# Fitting a nanobody to an archaeal SWIM-type domain

How can a binder hold a surface where greasy side chains lie among acidic groups and exposed backbone? Covering nonpolar atoms is favorable, but each polar group buried alongside them loses its water and needs a new partner. That was the problem posed by a short helix and its flanking loops on the target, a SWIM-type domain-containing protein from Archaea.

Target sequence: MTTEEFKRNKRKVFKRIKSEEELDESLEKSIIEAYGSRGKRAIEVVKSGRVRRDKKRWFVQGREKEYEIVESHCSCYDYVLNIATGKADVDMCYHALAKNIQELLDMQ

Starting nanobody: QLQLVESGGGLVQAGGSLRLSCTASGSAILMGWFRQGPGKEREFVAYILLFDGSTYYADSVKGRFTISRDNAKNTLYLQMNSLKSEDTAVYYCAAVLSSGSGFAVWGKGTRVTVSS

Predicted complex (target, then binder):
């Protein structure tokens, strides 16, 4: 997937999340199409209630530890080694993606 | 706007030590060091996440290099010990802004030459 194709797909996905009150099957497929396996894992995190808010701070329970998410940034190895360096074609790890999905759903 | 200024590069013999500094004129969410050796692509060296202090190192420098930050001076450090000829490179300080997802702000670089 090209950078421009990803940006276009991301924009469509997040516009739908803002306008819809829940993740239906069609929206989930669109998330996975844009983010691949990270999308699938992020949906699982949201559905299993592993995104936590404490006032303005957001946390996501990973496999071994809880990660704080600041905007789209995470301290996990996938973010630091693959996403921040530009090796991956997406802009978020699954922890950050899950938080950003949940944040928008909570605003509905 | 974030500005980054590196210093501390120089000539050092193999086995020696050198400390690089990077003074920032603003705030970032992640700061780190990259390097580019002669005829090579720029590669990751070390990062520190400023919101929780987590550090990460390339396998080639683990145990030899230490990244740290002095919050009072807004300065990032790279302590380089047990230097090898393959560590010869221009070292760049870089930052990820809270509004972005990748390293978007770069210093001019400081040269490190390791002689045998």
């Amino acid at each position: 997937m090209t950078t421009e194709e990803f940006k276009r797909n991301k924009r469509k996905v997040f516009k739908r999340i803002k306008s819809e009150e829940e993740l239906d099957e069609s929206l989930e497929k669109s998330i996975i199409e844009a983010y691949g396996s990270r999308g699938k894992r992020a949906i699982e995190v949201v559905k299993s209630g592993r995104v936590r808010r404490d006032k303005k701070r957001w946390f996501v329970q990973g496999r071994e530890k809880e990660y704080e998410i600041v905007e789209s940034h995470c301290s996990c190895y996938d973010y630091v080694l693959n996403i921040a360096t530009g090796k991956a074609d997406v802009d978020m790890c699954y922890h950050a993606l899950a938080k950003n999905i949940q944040e928008l759903l909570d605003m509905q | 706007q974030l500005q980054l200024v590196e210093s501390g590069g120089g000539l050092v013999q193999a086995g020696g030590s050198l400390r690089l500094s990077c003074t920032a004129s603003g705030s970032a969410i992640l700061m780190g060091w990259f390097r580019q050796g002669p005829g090579k692509e720029r590669e990751f060296v070390a990062y520190i996440l400023l919101f929780d202090g987590s550090t990460y190192y390339a396998d080639s420098v683990k145990g030899r290099f230490t990244i740290s930050r002095d919050n009072a001076k807004n300065t990032l450090y790279l302590q380089m010990n047990s230097l090898k000829s393959e560590d010869t490179a221009v070292y760049y300080c870089a930052a990820v802004l809270s509004s972005g997802s990748g390293f978007a702000v770069w210093g001019k670089g400081t040269r490190v030459t390791v002689s045998s």

None of these binders was made or assayed, and all structures and outcomes were computed. Each step was compared with the template, the best design up to that point. Residues were numbered sequentially along each chain, without an antibody scheme, and substitutions were always in the binder.

## The third binding loop

The first step put leucine in place of Gly100 and threonine in place of Phe103, and the predicted effect was negative. The backbone of Gly100 had hydrogen-bonded to target His73, while Phe103 had rested on target Ala84 and bonded to its backbone. The variant could not be placed reliably. Lost glycine flexibility or lost aromatic surface could have been responsible.

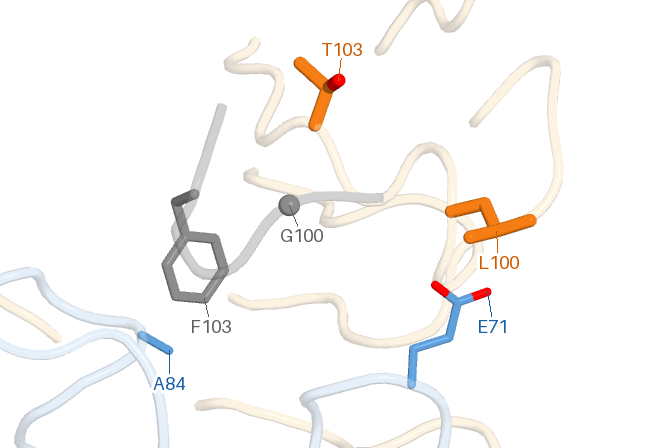
Leucine at 100 and threonine at 103, overlaid on the earlier pose near target Glu71 and Ala84, with old side chains gray, new ones orange and target residues blue. Here and below, any dashes link polar atoms that lie close in one sampled model; the text goes by what most predictions agree on, which may be fewer bonds.

Glutamine in place of Val96, with arginine in place of Ser98, also had a negative predicted effect. Val96 had grazed target His73 and Tyr79, and the Ser98 backbone had bonded to that histidine. No dependable pose emerged, perhaps because the longer polar side chains were hard to accommodate.

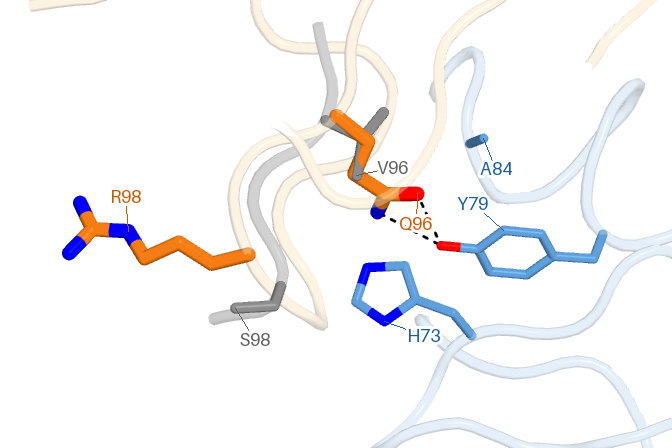
Glutamine at 96 and arginine at 98, with target His73, Tyr79 and Ala84.

For arginine in place of Phe103 alone, the predicted effect was negative. A flexible, charged side chain replaced the ring covering target Ala84, and the binding mode became uncertain. The starting interface may have depended on that nonpolar contact.

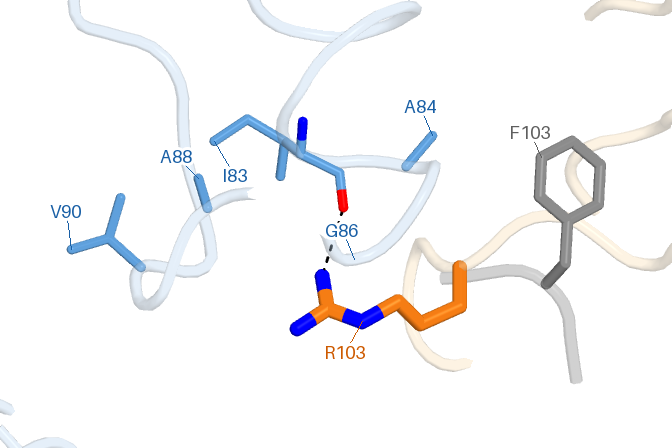
Arginine at 103, with target Ile83, Ala84, Gly86, Ala88 and Val90.

## Around the target's strand and adjoining loop

Histidine in place of Ile29 and asparagine in place of Phe51 together gave a negative predicted effect. Ile29 had lain against target Val70 and His73, and Phe51 against target Glu68 and Val70. More polar residues plausibly covered the valine less well, although no reliable pose was available to show it.

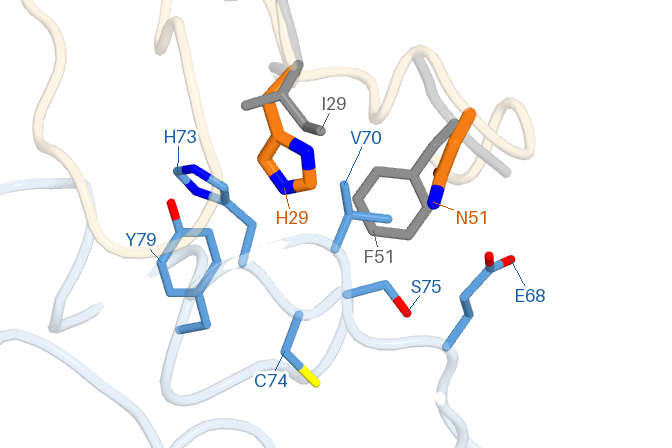
Histidine at 29 and asparagine at 51, overlaid on the earlier pose near target Glu68, Val70 and His73.

With valine in place of Leu30, the predicted effect was negative. The leucine had only brushed target Tyr79 and Ala84, yet shortening it left the binder without a convincing placement. Such light contacts did not explain the result.

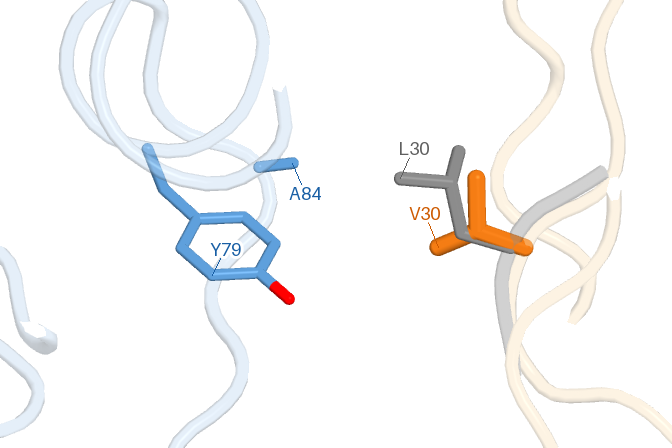
Valine at 30, overlaid on the earlier pose beside target Tyr79 and Ala84.

The next step combined arginine in place of Phe51 with serine in place of Leu97, to negative predicted effect. Phe51 had covered target Glu68 and Val70, whereas Leu97 had scarcely reached target His73. Arginine can pair with glutamate in principle, but the modelled complex was too uncertain to support any such salt bridge.

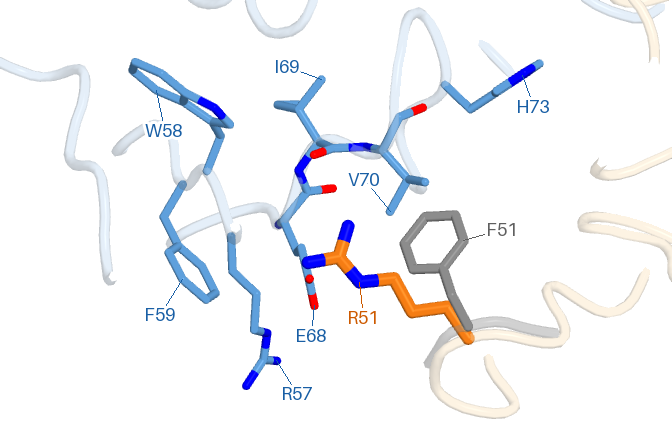
Arginine at 51, overlaid on the earlier pose near target Arg57, Glu68, Val70 and His73.

Tyrosine in place of Leu30, together with methionine in place of Leu49, was negative in its predicted effect. Leu49 had sat against target Ser75, with Leu30 at the edge of the target helix. The variant had no trustworthy pose, so the bulk of tyrosine and the flexibility of methionine both remained possible causes.

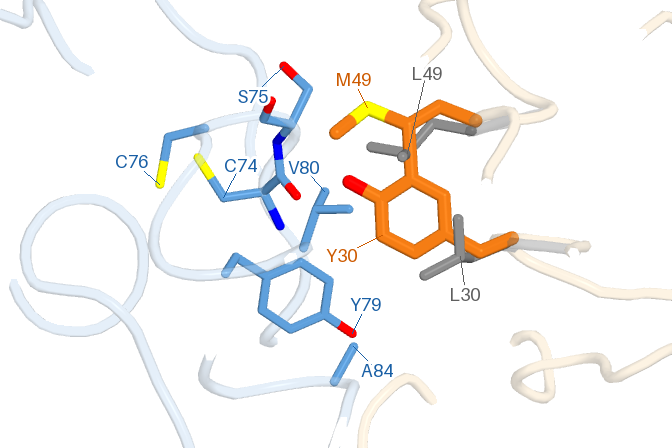
Tyrosine at 30 and methionine at 49, overlaid on the earlier pose near target Ser75, Tyr79, Val80 and Ala84.

Asparagine in place of Ser98 had a neutral predicted effect. The backbone bond from this position to target His73 disappeared, and asparagine found no lasting partner. Hydrogen bonds appeared elsewhere, from binder Phe44, Tyr47 and Ala104 to target Glu71, Ala84 and Ser75 respectively, and may have offset the loss. The template kept its serine.

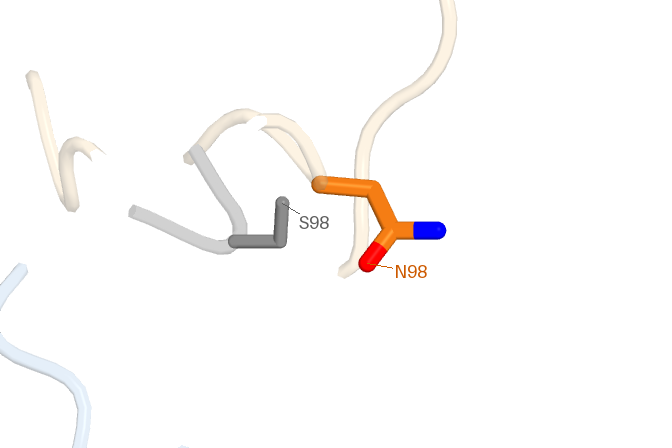
Asparagine at 98, with the old binder overlaid on the new pose and no target residue near enough to draw.

When tyrosine stood in place of Phe51, the predicted effect was negative. Only a hydroxyl was added to the ring that had met target Glu68 and Val70, but the pose became unreliable. Since asparagine and arginine had also appeared in poorer variants, this position seemed to prefer a nonpolar side chain.

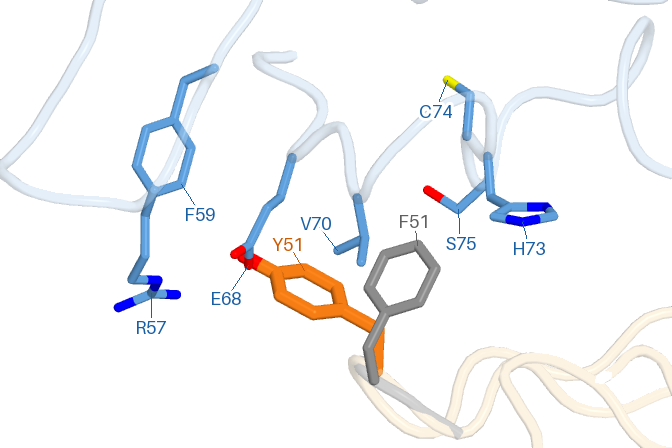
Tyrosine at 51, overlaid on the earlier pose near target Phe59, Glu68, Val70 and His73.

## Both ends of the target helix

Phenylalanine in place of Leu49 and tyrosine in place of Gly102 produced a large positive predicted effect. Where leucine had met only target Ser75, Phe49 spread across His73, Cys74 and Ser75. Where glycine had hardly reached target Ala84, Tyr102 lay against Ile83, Ala84 and Asp91. The pose shifted, and binder Phe103 gained contact with target Thr85.

Broad rings probably filled space at both ends of the site, with tyrosine suiting a partly greasy, partly acidic patch. Neither substitution was tried alone, so the credit belonged to the pair. Both entered the template.

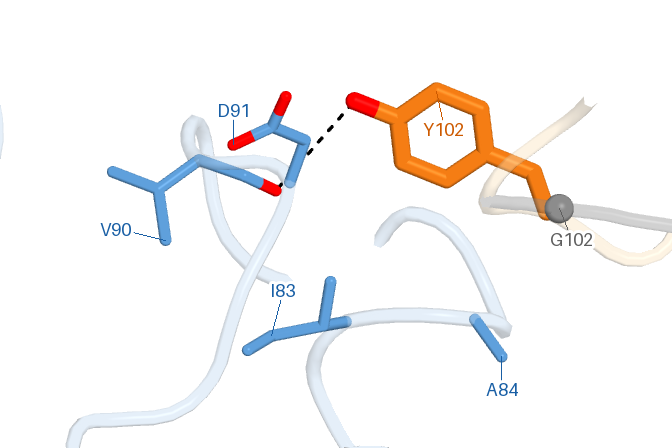
Tyrosine at 102, with target Ile83, Ala84, Val90 and Asp91.

On this template, asparagine in place of Ile29 and isoleucine in place of Phe49 had a strongly negative predicted effect. Both outgoing residues had touched target His73, and no credible pose remained without them. A compact, branched isoleucine may have been unable to cover the target loop as the flat ring had.

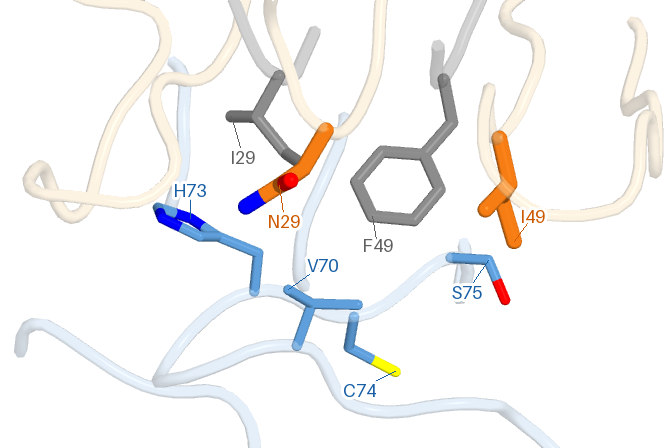
Asparagine at 29 and isoleucine at 49, with target Val70, His73, Cys74 and Ser75.

Leucine went in place of both Asp52 and Phe103, and the predicted effect was again strongly negative. Asp52 had merely skimmed target Ser75, but Phe103 had contacted target Val80, Ala84 and Thr85 and shared a backbone bond with the alanine. The variant's placement was unresolved. Hydrophobic character alone was apparently insufficient at one or both positions.

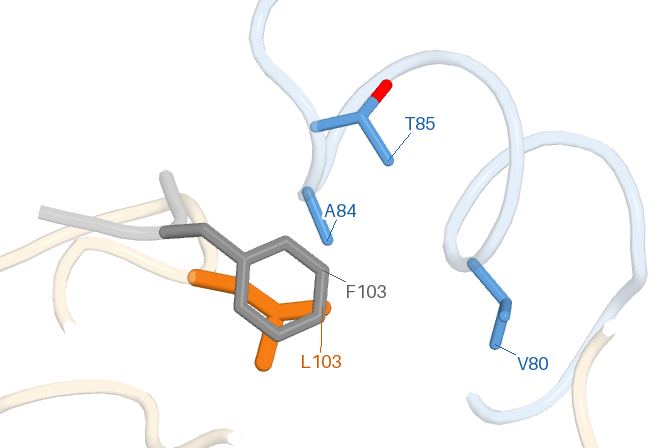
Leucine at 103, with target Val80, Ala84 and Thr85.

## The helix face and the loop before it

Aspartate in place of Tyr47 brought a large negative predicted effect. Tyrosine had done two jobs, bonding to the backbone of target Ser75 and covering target Val80 and Leu81. A short carboxylate probably could do neither, and would be costly to bury beside those nonpolar residues. No well-defined complex was found.

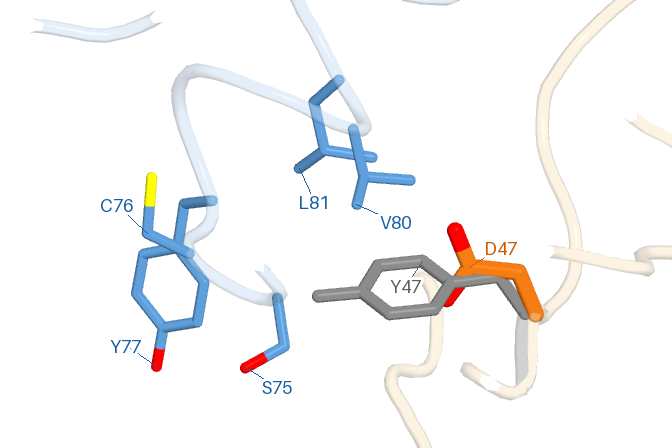
Aspartate at 47, overlaid on the earlier pose near target Ser75, Tyr77, Val80 and Leu81.

Serine in place of Ile29 was about neutral in predicted effect and was not kept. Its contact with target His73 became marginal, while binder Phe51 and Tyr102 lost touch with target Glu68 and Asp91 respectively. This tolerance suggested that the earlier paired change at 29 and 49 had suffered mainly from losing Phe49, although asparagine need not behave like serine.

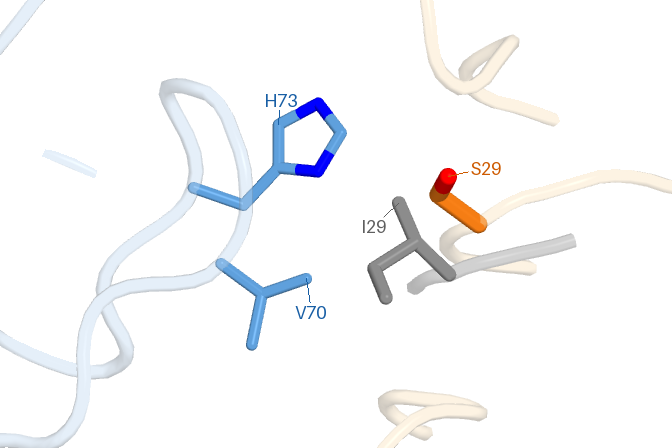
Serine at 29, with target Val70 and His73.

With tryptophan in place of Tyr47, the predicted effect was negative. The larger ring preserved the bond to the target's Ser75 backbone and contacted Ser75, Cys76, Tyr77 and Val80. Binder Leu30 and Phe34 also gained contacts on the helix. However, binder Phe49 and Gly100 lost their hold on target His73, binder Tyr56 left target Tyr77, and binder Asp52 approached the like-charged target Glu68. Making room for tryptophan seemed to cost more than it returned.

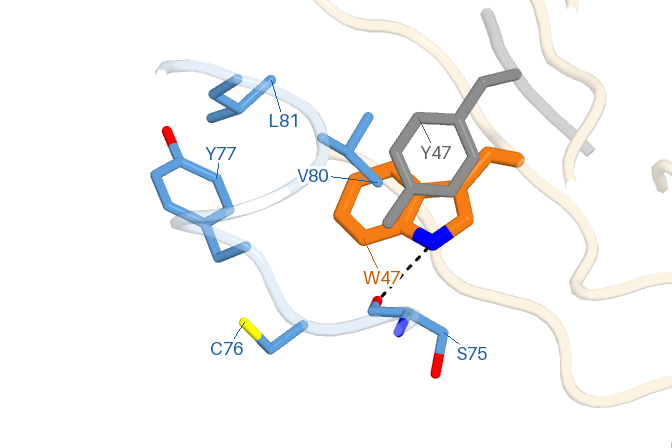
Tryptophan at 47, with target Ser75, Cys76, Tyr77, Val80 and Leu81.

Glutamate in place of Asp52, combined with proline in place of Gly100, had a strongly negative predicted effect. Glu52 gained a hydrogen bond to target Ser75, which binder Tyr56 now also touched, but position 100 lost its backbone bond to target His73. Binder Leu30 also left target Val80, and binder Tyr102 left target Ile83 and Asp91. Proline is rigid and lacks an amide hydrogen, so it may have distorted the loop, though its role was not isolated.

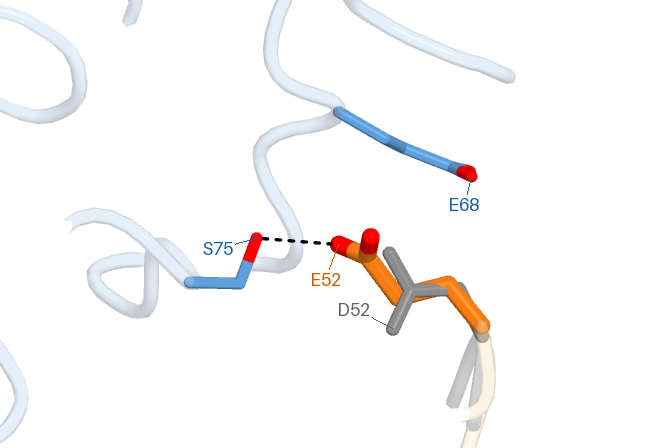
Glutamate at 52, with target Glu68 and Ser75.

## The third binding loop and the end of the helix

Arginine in place of Phe103, now alongside Phe49 and Tyr102, gave a positive predicted effect and joined the template. The ring's contacts with target Val80, Ala84 and Thr85 gave way to hydrogen bonds with the backbone of target Ile83 and Ala88, plus contact with Gly86. Arginine's hydrogen-bond donors plausibly suited the carbonyls exposed where a helix ends.

Binder Leu30, Phe34 and Phe44 gained contacts with target Tyr79, Leu81 and Tyr77 respectively. In exchange, binder Phe49 and Gly100 released target His73, and binder Ser101 lost a backbone bond to target Tyr79. The same substitution had been unfavorable in the starting design, so its value probably depended on the added rings and the shifted pose.

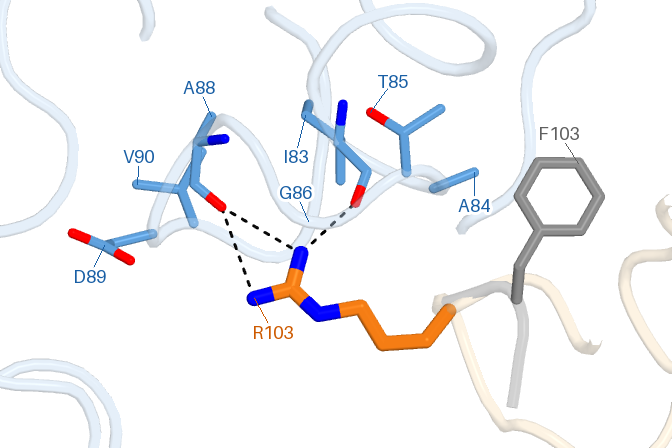
Arginine at 103, with target Ile83, Ala84, Thr85, Gly86 and Ala88.

Serine in place of Val96 yielded a negative predicted effect. Valine had only grazed target His73, Tyr79 and Ala84, whereas serine settled against Tyr79. Binder Ile29, Leu30 and Leu97 gained interactions too, so the contacts did not explain the decline. Valine may have helped support the binder's own loop.

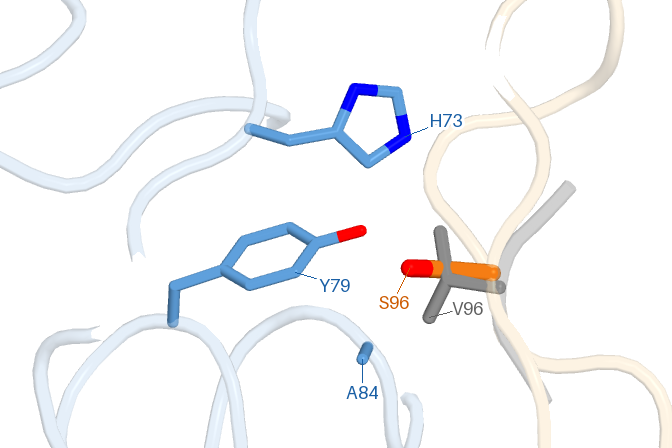
Serine at 96, with target His73, Tyr79 and Ala84.

## The whole interface

The best design carried phenylalanine in place of Leu49, tyrosine in place of Gly102 and arginine in place of Phe103. Relative to the start, the predicted effect was strongly positive, and the interface was modelled with confidence.

Final nanobody: QLQLVESGGGLVQAGGSLRLSCTASGSAILMGWFRQGPGKEREFVAYIFLFDGSTYYADSVKGRFTISRDNAKNTLYLQMNSLKSEDTAVYYCAAVLSSGSYRAVWGKGTRVTVSS

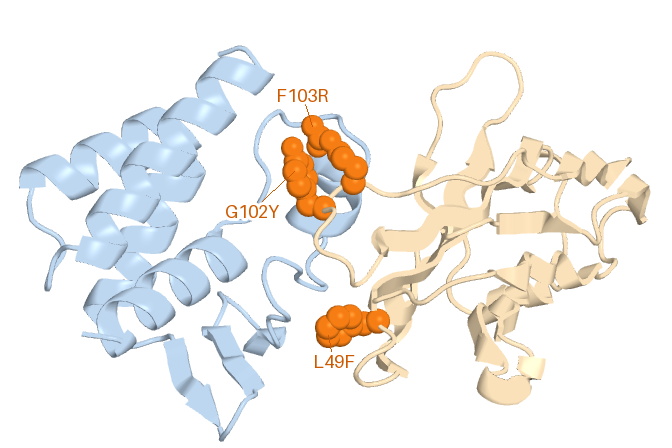
The final complex, with the target pale blue, the binder pale orange and the substituted side chains as orange spheres.

The predictions favored a pair of aromatic rings, Phe49 against target Ser75 and Tyr102 against target Ile83 and Asp91. With those present, they favored arginine at 103 to bond with the target backbone at the helix end. Position 47 did best with tyrosine, which combined a hydrogen bond to target Ser75 with coverage of the helix. Binder Leu30, Phe34 and Phe44 supplied further nonpolar contact along that helix, and Phe51 covered target Val70. Binder Tyr56 bonded to target Lys65 and Ser75, while binder Ala104 and Trp106 met target Ala84 and Thr85.

The predictions disfavored an acid or a larger ring at 47, added polarity at 51, valine at 30 and serine at 96. Replacing Gly100 also looked risky, although it was only tried in pairs. Serine at 29 and asparagine at 98 were tolerated without benefit. Overall, the modelled target preferred well-fitted nonpolar cover and hydrogen bonds to its backbone, and extra contacts alone did not guarantee better predicted binding.